The target was a Ppx/GppA phosphatase N-terminal domain-containing protein from an Armatimonadota bacterium.

Target sequence: MRVGVIDIGSNSVLLLVGERVESGWRILIDTARITRLGEGFSAEQRLQPQAIERTLQAIDEYLSICRALKVERVIAVATAVVREARNQEAFVNAVRQRLSASSPAGSTNPPPPPQDAC

Starting nanobody (VHH), numbered sequentially along the chain: QVQLQESGGGLVQAGGSLRLSCAASGRISSLKLMGWFRQAPGKEREFVATVILRVDAPVYADFVKGRFTLSRDNAKNMVYLQMNSLKPEDTAVYYCGASRSTRGFFDSDGWQYWGQGTQVTVSS

In silico complex, binder last:
């Protein structure tokens, strides 16, 4: 059983892929990309279009790793900048759509995520 | 403490094929990634393909679109890149890389060991 966690931060997007083994969890992938999703945020409390594009591209690349590893479940977590954004709905929906397209049919038992969302 | 040696580059016409080889030697047991990057003149080194060694899983850049296939011979510590349907835009120096970490998976700056590179030239 393999699980992917995508941590969407204001500066970086991280991917962690773990594999359930008898003794606990084994890390297969731990990687990061600088996307600067929070660039230009403070005055308008809006995610900038270019920052959204960079972030979604990184997520697409991370999902290609998850497909290659036959990951059964991908969990995305987001930082406060996404929760505070006035335009969060469009971004969150774009992320959800990508995650839905990558999910294997019949996956019903999510493993516990690694504790690295902040 | 890891040595990488590429071979198989050359000149080929558009639509043709080449097979790149990379031999790894030295302290290779702790490597997590092996694969290929390329660098065209005036451009940064870009990700092409890598294998996640623990589980023998290949990952490809989007521009590959099934034209390249990465494979291994574990007994000989070899990684191969079969390149088919080559285009002039595939012209670059191809570098074999290896890493003890998955940090910077798509970013050449995150990789520790490199071969000297092999030139691939695709004429129109």
């Amino acid at each position: 059983m393999r699980v992917g966690v995508i941590d969407i931060g204001s500066n970086s997007v991280l991917l962690l892929v773990g594999e359930r083994v008898e003794s606990g969890w084994r890390i297969l992938i731990d990687t990061a990309r600088i996307t600067r999703l929070g660039e230009g945020f403070s005055a308008e409390q809006r995610l900038q279009p270019q920052a959204i594009e960079r972030t979604l591209q990184a997520i697409d690349e991370y999902l290609s790793i998850c497909r290659a590893l036959k990951v059964e479940r991908v969990i995305a977590v987001a930082t406060a900048v996404v929760r505070e954004a006035r335009n969060q709905e469009a971004f969150v929906n774009a992320v959800r759509q990508r995650l839905s397209a990558s999910s294997p049919a019949g996956s019903t038992n999510p493993p516990p995520p690694p504790q690295d969302a902040c | 403490q890891v040595q990488l040696q590429e071979s198989g580059g050359g000149l080929v016409q558009a639509g043709g094929s080449l097979r790149l080889s990379c031999a790894a030697s030295g302290r290779i047991s702790s490597l997590k990634l092996m694969g290929w990057f390329r660098q065209a003149p005036g451009k940064e080194r870009e990700f092409v393909a890598t294998v996640i060694l623990r589980v023998d899983a290949p990952v490809y850049a989007d521009f590959v679109k099934g034209r390249f296939t990465l494979s291994r011979d574990n007994a000989k510590n070899m990684v191969y890149l079969q390149m088919n349907s080559l285009k002039p835009e595939d012209t670059a120096v191809y570098y074999c890389g290896a890493s003890r970490s998955t940090r910077g998976f798509f970013d050449s700056d995150g990789w520790q060991y490199w071969g000297q590179g092999t030139q691939v030239t695709v004429s129109s």

All structures and binding outcomes here were computed predictions, not measurements.

## Step 1: D107→E

Benchmarked against the starting design, the D107→E variant ranked about equally for predicted binding. D107, in the binder's CDR3 loop, had no lasting contact with the target, whereas the longer glutamate reached target R33 and formed a salt bridge. Such charge pairs often earn little, because both partners must shed water to meet, and that may have applied here. The starting sequence remained the working design.

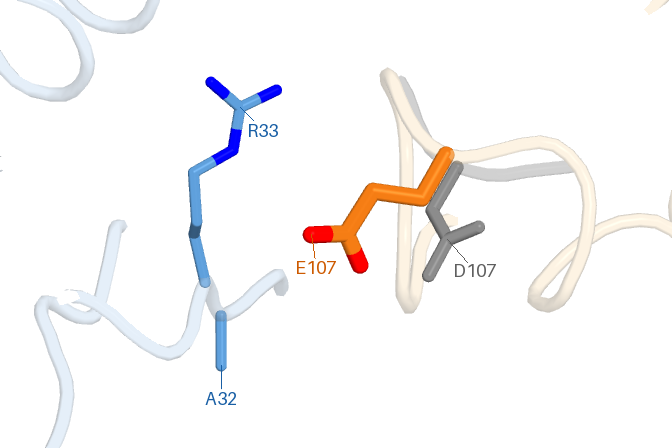
D107→E near target A32 and R33, with the old side chain in gray, the new one in orange and target residues in blue. Here and below, any dashes link polar atoms that lie close in one sampled model; the text follows the consensus of the predictions, so the two can differ.

## Step 2: F105→S

Given F105→S, the binder was expected to bind far worse. The CDR3 phenylalanine had rested against target I29, T31 and I65, with its backbone hydrogen-bonded to T31. The serine variant could not be placed reliably on the target and was dropped. A small polar side chain probably left this largely hydrophobic patch uncovered.

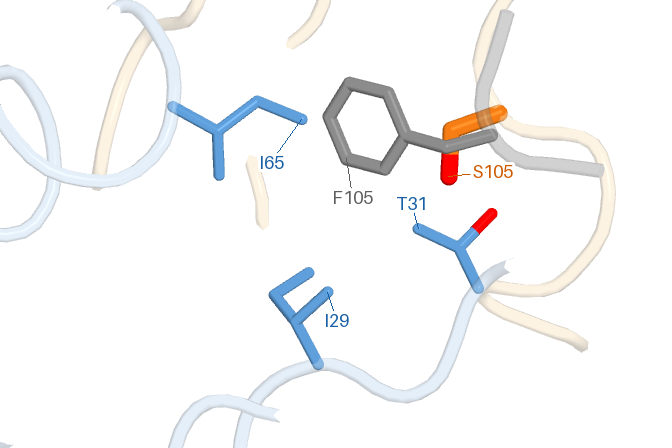
F105→S with target I29, T31 and I65.

## Step 3: A57→V

Introducing A57→V raised predicted binding. In CDR2, alanine had only grazed A68 and L69 on a target helix, while valine packed against both. Its extra methyl groups probably filled a gap and buried more nonpolar surface. The edit was carried into the working design.

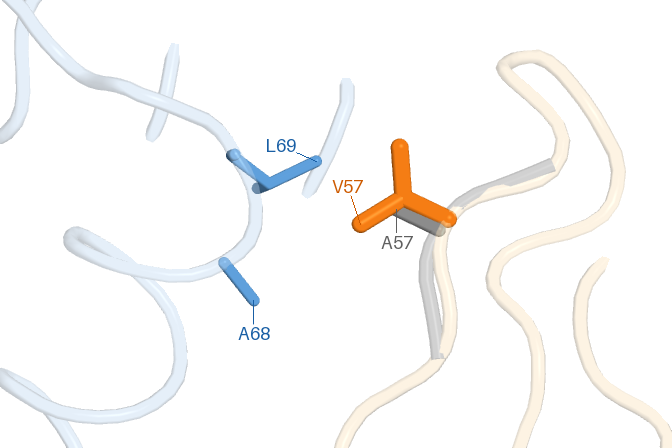
A57→V beside target A68 and L69.

## Step 4: R103→Y

For R103→Y, the predicted consequence for complex formation was a large loss. This CDR3 arginine had formed a salt bridge with target D30 in the starting design, though in the working design it only brushed D30, T31 and A32. With tyrosine, no dependable bound arrangement emerged. Such light contacts did not explain the size of the loss, although a flexible, positive side chain may have suited the acidic neighbor better than a rigid ring. R103 stayed.

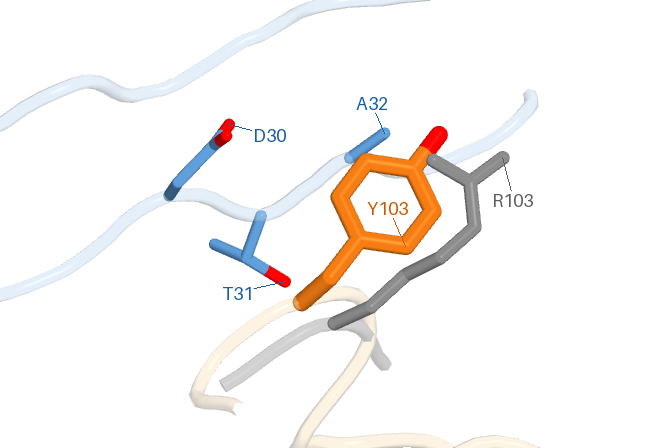
R103→Y alongside target D30, T31 and A32.

## Step 5: T102→N

Compared with the working design, the T102→N variant ranked far lower for predicted binding. T102 in CDR3 had lain along a target strand, packing against I29, hydrogen-bonding to the backbone of D30 and using its own backbone to bond with T31. The variant's placement was uncertain. Asparagine can also form hydrogen bonds, but it probably lacked the compact shape to bond and pack at once. Threonine was retained.

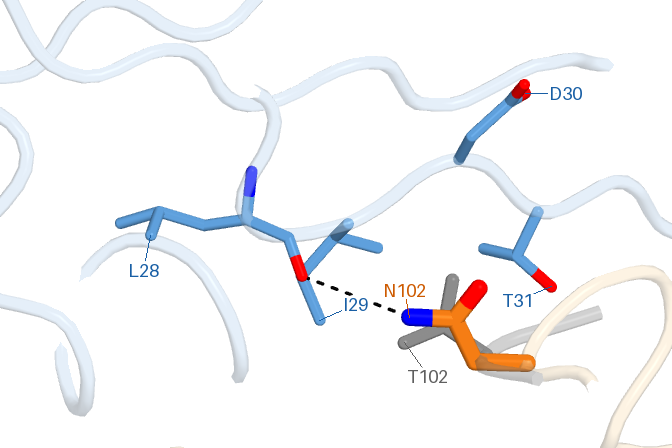
T102→N with target L28, I29, D30 and T31.

## Step 6: D107→E

When the binder, now carrying V57, was given D107→E, it was expected to bind about as before. Glutamate again made a salt bridge with target R33 where aspartate had held no stable contact. An added interaction did not necessarily make a better design, and the edit was left out.

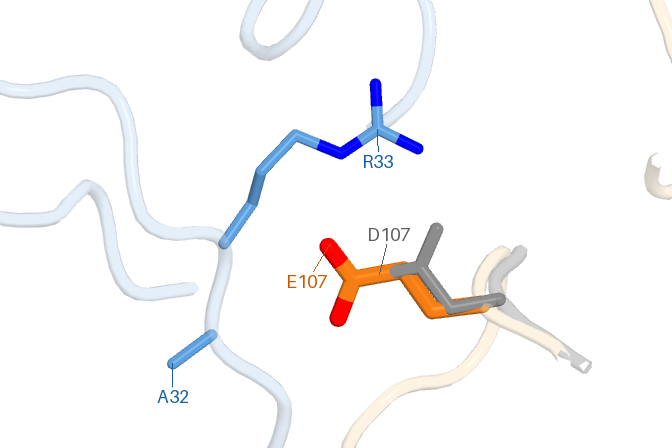
D107→E near target A32 and R33.

## Step 7: F105→W

Introducing F105→W sharply lowered predicted binding. Phenylalanine had fitted against target I29, T31 and I65, but the tryptophan variant had no well-defined position on the target. Aromatic character was apparently not enough, and the larger double ring may have crowded the site. F105 was kept.

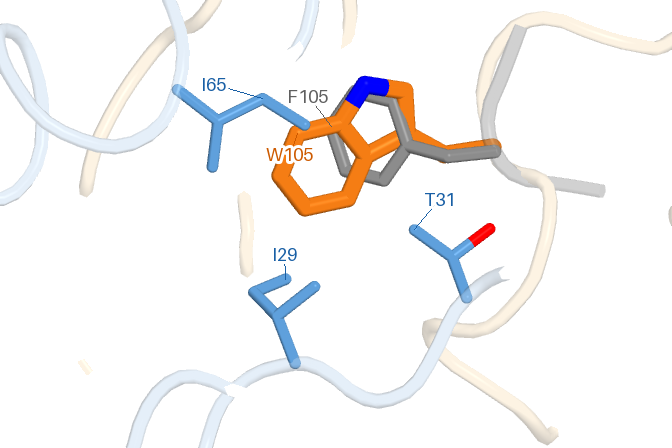
F105→W laid onto the earlier design's pose, with target I29, T31 and I65.

## Step 8: R54→Y

The computed effect of R54→Y on complex formation was a large loss. R54 in CDR2 had packed against target R26 and L28 and hydrogen-bonded to the backbone of I27, despite sitting close to the like charge of R26. Tyrosine removed the binder's charge there, yet gave no trustworthy model of the complex. Its stiff ring may have fitted poorly where a flexible chain had lain, outweighing any relief from repulsion. The edit was rejected.

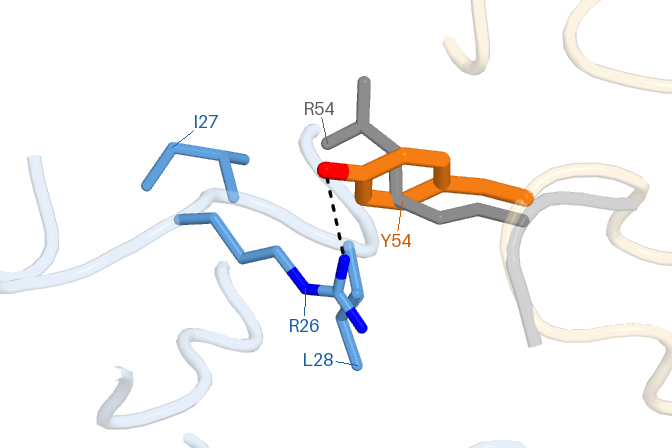
R54→Y beside target R26, I27 and L28.

## Step 9: F106→V

Set against the working design, the F106→V variant ranked far lower for predicted binding. The CDR3 ring had lain against E61, Y62 and I65 on the target helix, and with valine the binding mode became uncertain. Valine was still hydrophobic, but probably too short to span that surface. F106 remained.

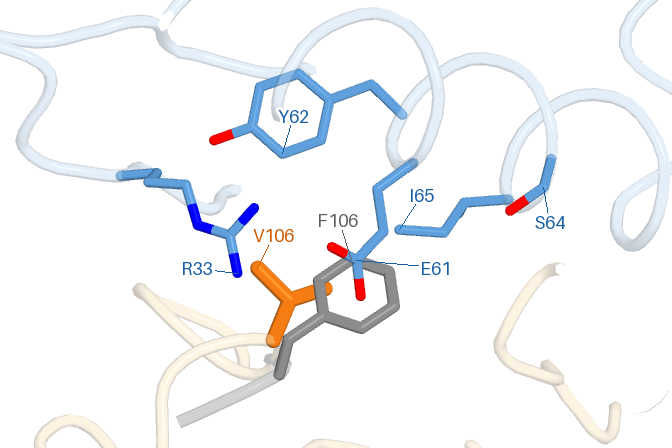
F106→V with target R33, E61, Y62, S64 and I65.

## Step 10: T102→I

With T102→I, the binder was predicted to bind far worse. Threonine had combined packing against target I29 with hydrogen bonds to D30 and T31, and the variant could not be positioned with confidence. Isoleucine preserved the branching but added bulk and lost the hydroxyl. Taken with the asparagine result, this suggested a need for both small size and a well-placed polar group. T102 stayed.

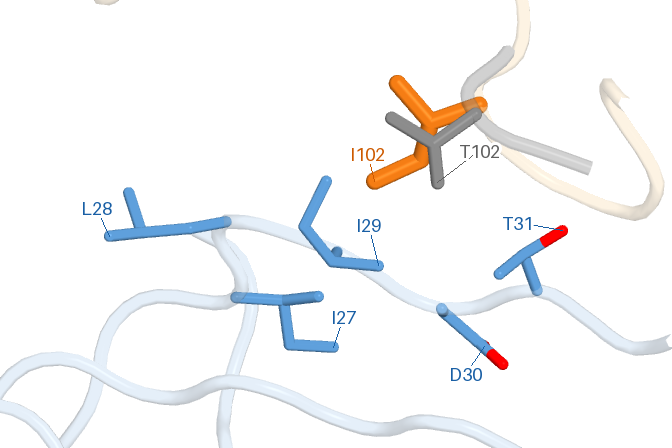
T102→I along target I27, L28, I29, D30 and T31.

## Step 11: G104→H

Introducing G104→H increased predicted binding. The CDR3 glycine had made a backbone hydrogen bond to target T31, which histidine only touched lightly. The new interactions appeared next door, where the backbone of binder R103 gained hydrogen bonds to target T31 and to the backbone of A32. The benefit therefore seemed indirect, perhaps from a loop shape that paired better with the target strand. H104 joined V57 in the working design.

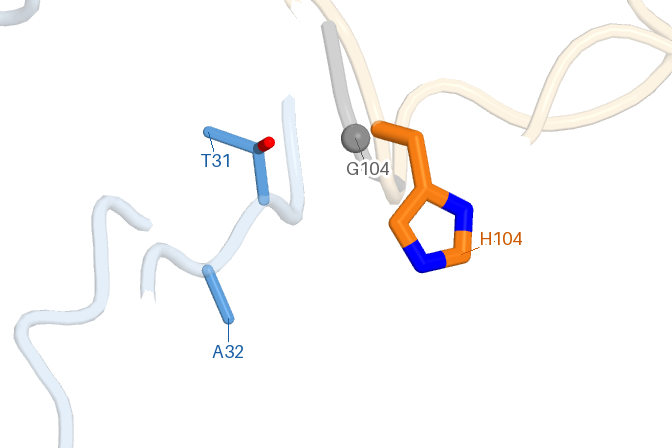
G104→H near target T31 and A32.

## Step 12: F105→I

For F105→I, the modelled result was a large loss in binding. In the updated working design, F105 packed against target I29 and I65 and retained its backbone hydrogen bond to T31. Isoleucine gave no reliable complex. Although similarly hydrophobic, its branched chain probably could not reproduce the fit of a flat ring, and the edit was discarded.

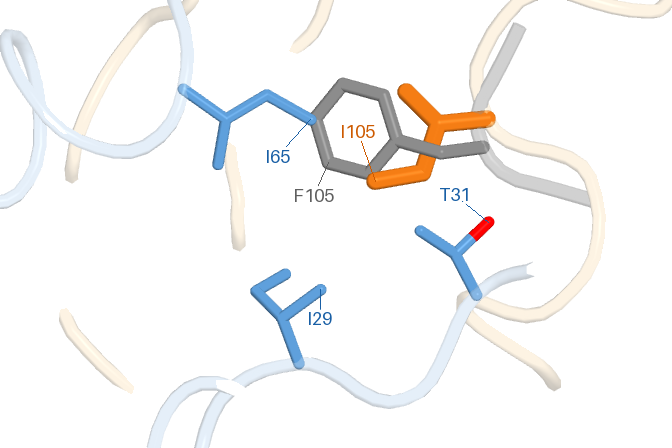
F105→I with target I29, T31 and I65.

## Step 13: F106→E

Benchmarked against the working design, the F106→E variant ranked far lower for predicted binding. Phenylalanine had covered target E61, Y62 and I65, whereas the variant's position was unresolved. As with valine, losing the broad ring was a likely cause, and a negative charge near target E61 may have added to the cost. The working design was unchanged.

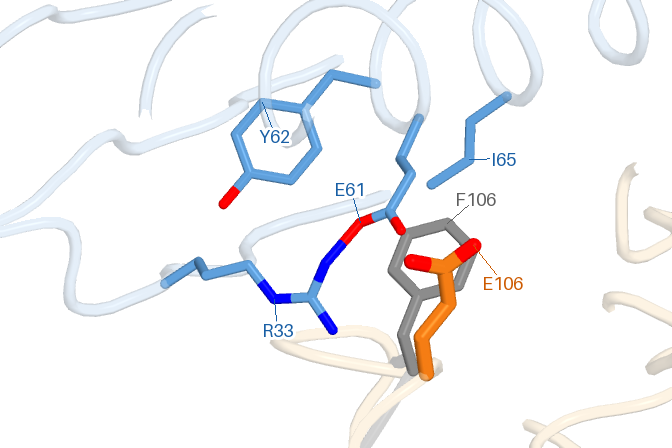
F106→E laid onto the earlier design's pose, with target R33, E61, Y62 and I65.

## Step 14: I52→L

Given I52→L, the binder was expected to bind much more weakly. Both side chains packed against target I29 and L69 from CDR2, so the local contacts did not explain the result. Elsewhere, binder R103 lost a backbone-to-backbone hydrogen bond with target D30. Moving the side chain's branch point may have disturbed how CDR3 sat on the strand. I52 was retained.

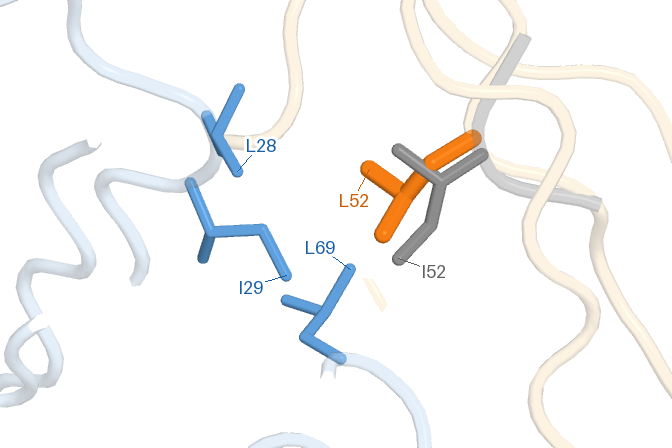
I52→L beside target L28, I29 and L69.

## Step 15: V59→T

Introducing V59→T greatly reduced predicted binding. In the working design, this CDR2 valine made only glancing contact with target S64, I65 and A68, and threonine still skimmed I65 and A68. That small difference did not account for so large a loss. One possibility was the cost of replacing a methyl with a hydroxyl beside nonpolar residues. Valine stayed.

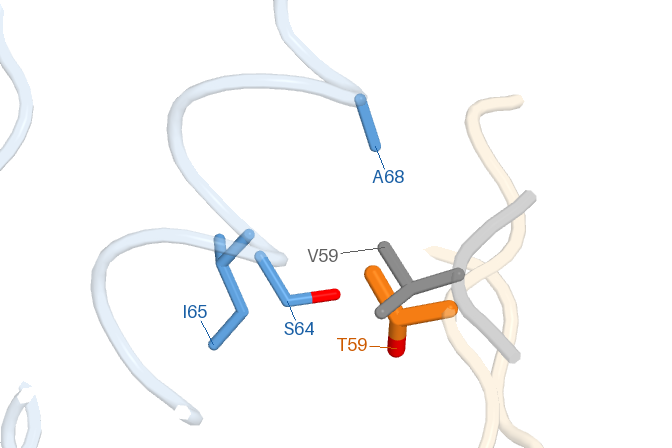
V59→T near target S64, I65 and A68.

## Step 16: F105→Y

The predicted consequence of F105→Y for complex formation was a large loss. Tyrosine added only a hydroxyl to the ring that had rested on target I29 and I65, yet no convincing bound structure emerged. The site may have offered that group neither room nor a hydrogen-bonding partner. The edit was not taken forward.

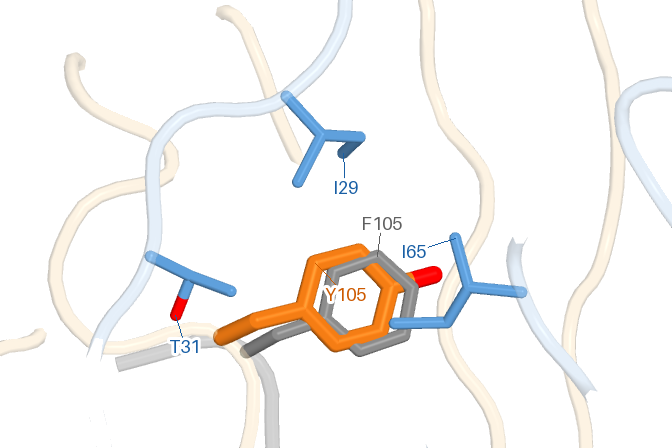
F105→Y with target I29, T31 and I65.

## Step 17: R54→Q

Compared with the working design, the R54→Q variant ranked far higher for predicted binding. Glutamine preserved the packing against target R26 and L28 without holding a positive charge beside R26. Binder F106 also gained packing against target R33. Since tyrosine had removed the same charge and fared badly, the likely benefit was relief from repulsion combined with a slim, flexible side chain. Q54 entered the working design alongside V57 and H104.

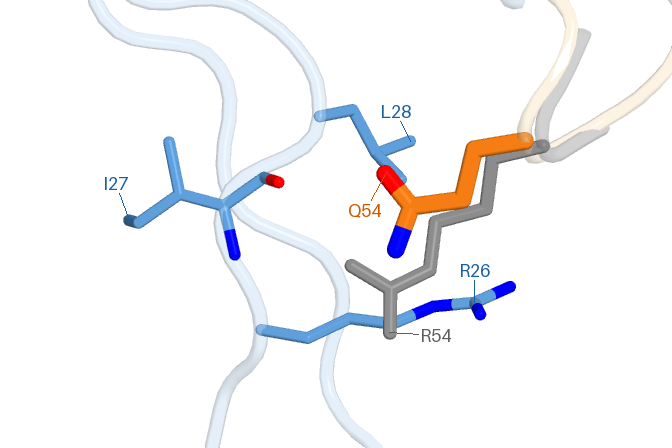
R54→Q beside target R26, I27 and L28.

## Step 18: F105→W

When this working design was given F105→W, it was predicted to bind far worse. F105 had packed against target I29, T31 and I65, with its backbone bonded to T31, and tryptophan again left the binder's placement in doubt. The gains elsewhere had apparently not made room for a larger ring, so phenylalanine remained.

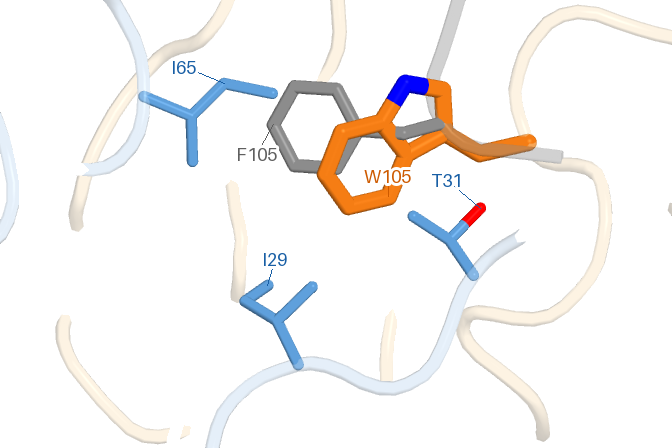
F105→W with target I29, T31 and I65.

## The final design

The best design overall carried R54→Q, A57→V and G104→H. It ranked far above the starting design for predicted binding, and its interface was modelled with confidence.

Final sequence: QVQLQESGGGLVQAGGSLRLSCAASGRISSLKLMGWFRQAPGKEREFVATVILQVDVPVYADFVKGRFTLSRDNAKNMVYLQMNSLKPEDTAVYYCGASRSTRHFFDSDGWQYWGQGTQVTVSS

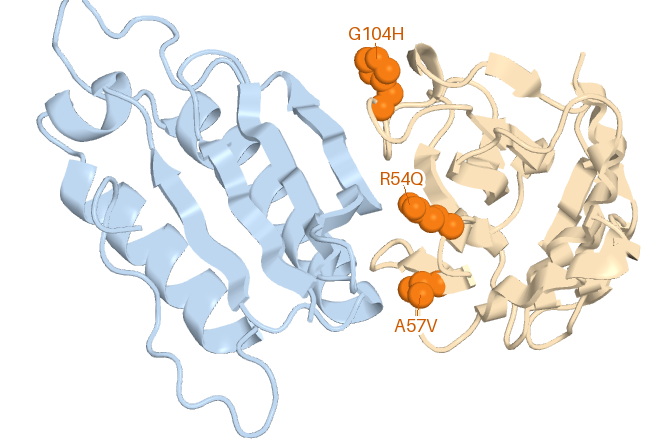
The whole final complex, with the target in pale blue, the binder in pale orange and the side chains that differ from the start as orange spheres.

## What the predictions favored

The predictions favored a binder that covered the hydrophobic surface formed by target L28 and I29 on the strand and I65, A68 and L69 on the helix, while hydrogen-bonding along target D30 to A32.

In the binder's CDR3, they favored phenylalanine at 105, where smaller, branched, larger and hydroxyl-bearing replacements all fared far worse, and at 106, where neither a short nor an acidic side chain served. Position 102 did best with threonine's compact shape and hydroxyl, and 103 with arginine near target D30. Histidine was preferred to glycine at 104, seemingly for its effect on the neighboring backbone, while a salt bridge from 107 brought no clear benefit.

In CDR2, they favored branched nonpolar side chains, specifically isoleucine at 52 and valine at 57 and 59. Binder V55 also packed against target L28 but was never varied. Position 54 did best with neutral, flexible glutamine. The changes to avoid, by these predictions, were a positive charge or bulky ring beside target R26, polar groups against the hydrophobic surface, and even modest alterations of shape at binder positions 52, 102 and 105.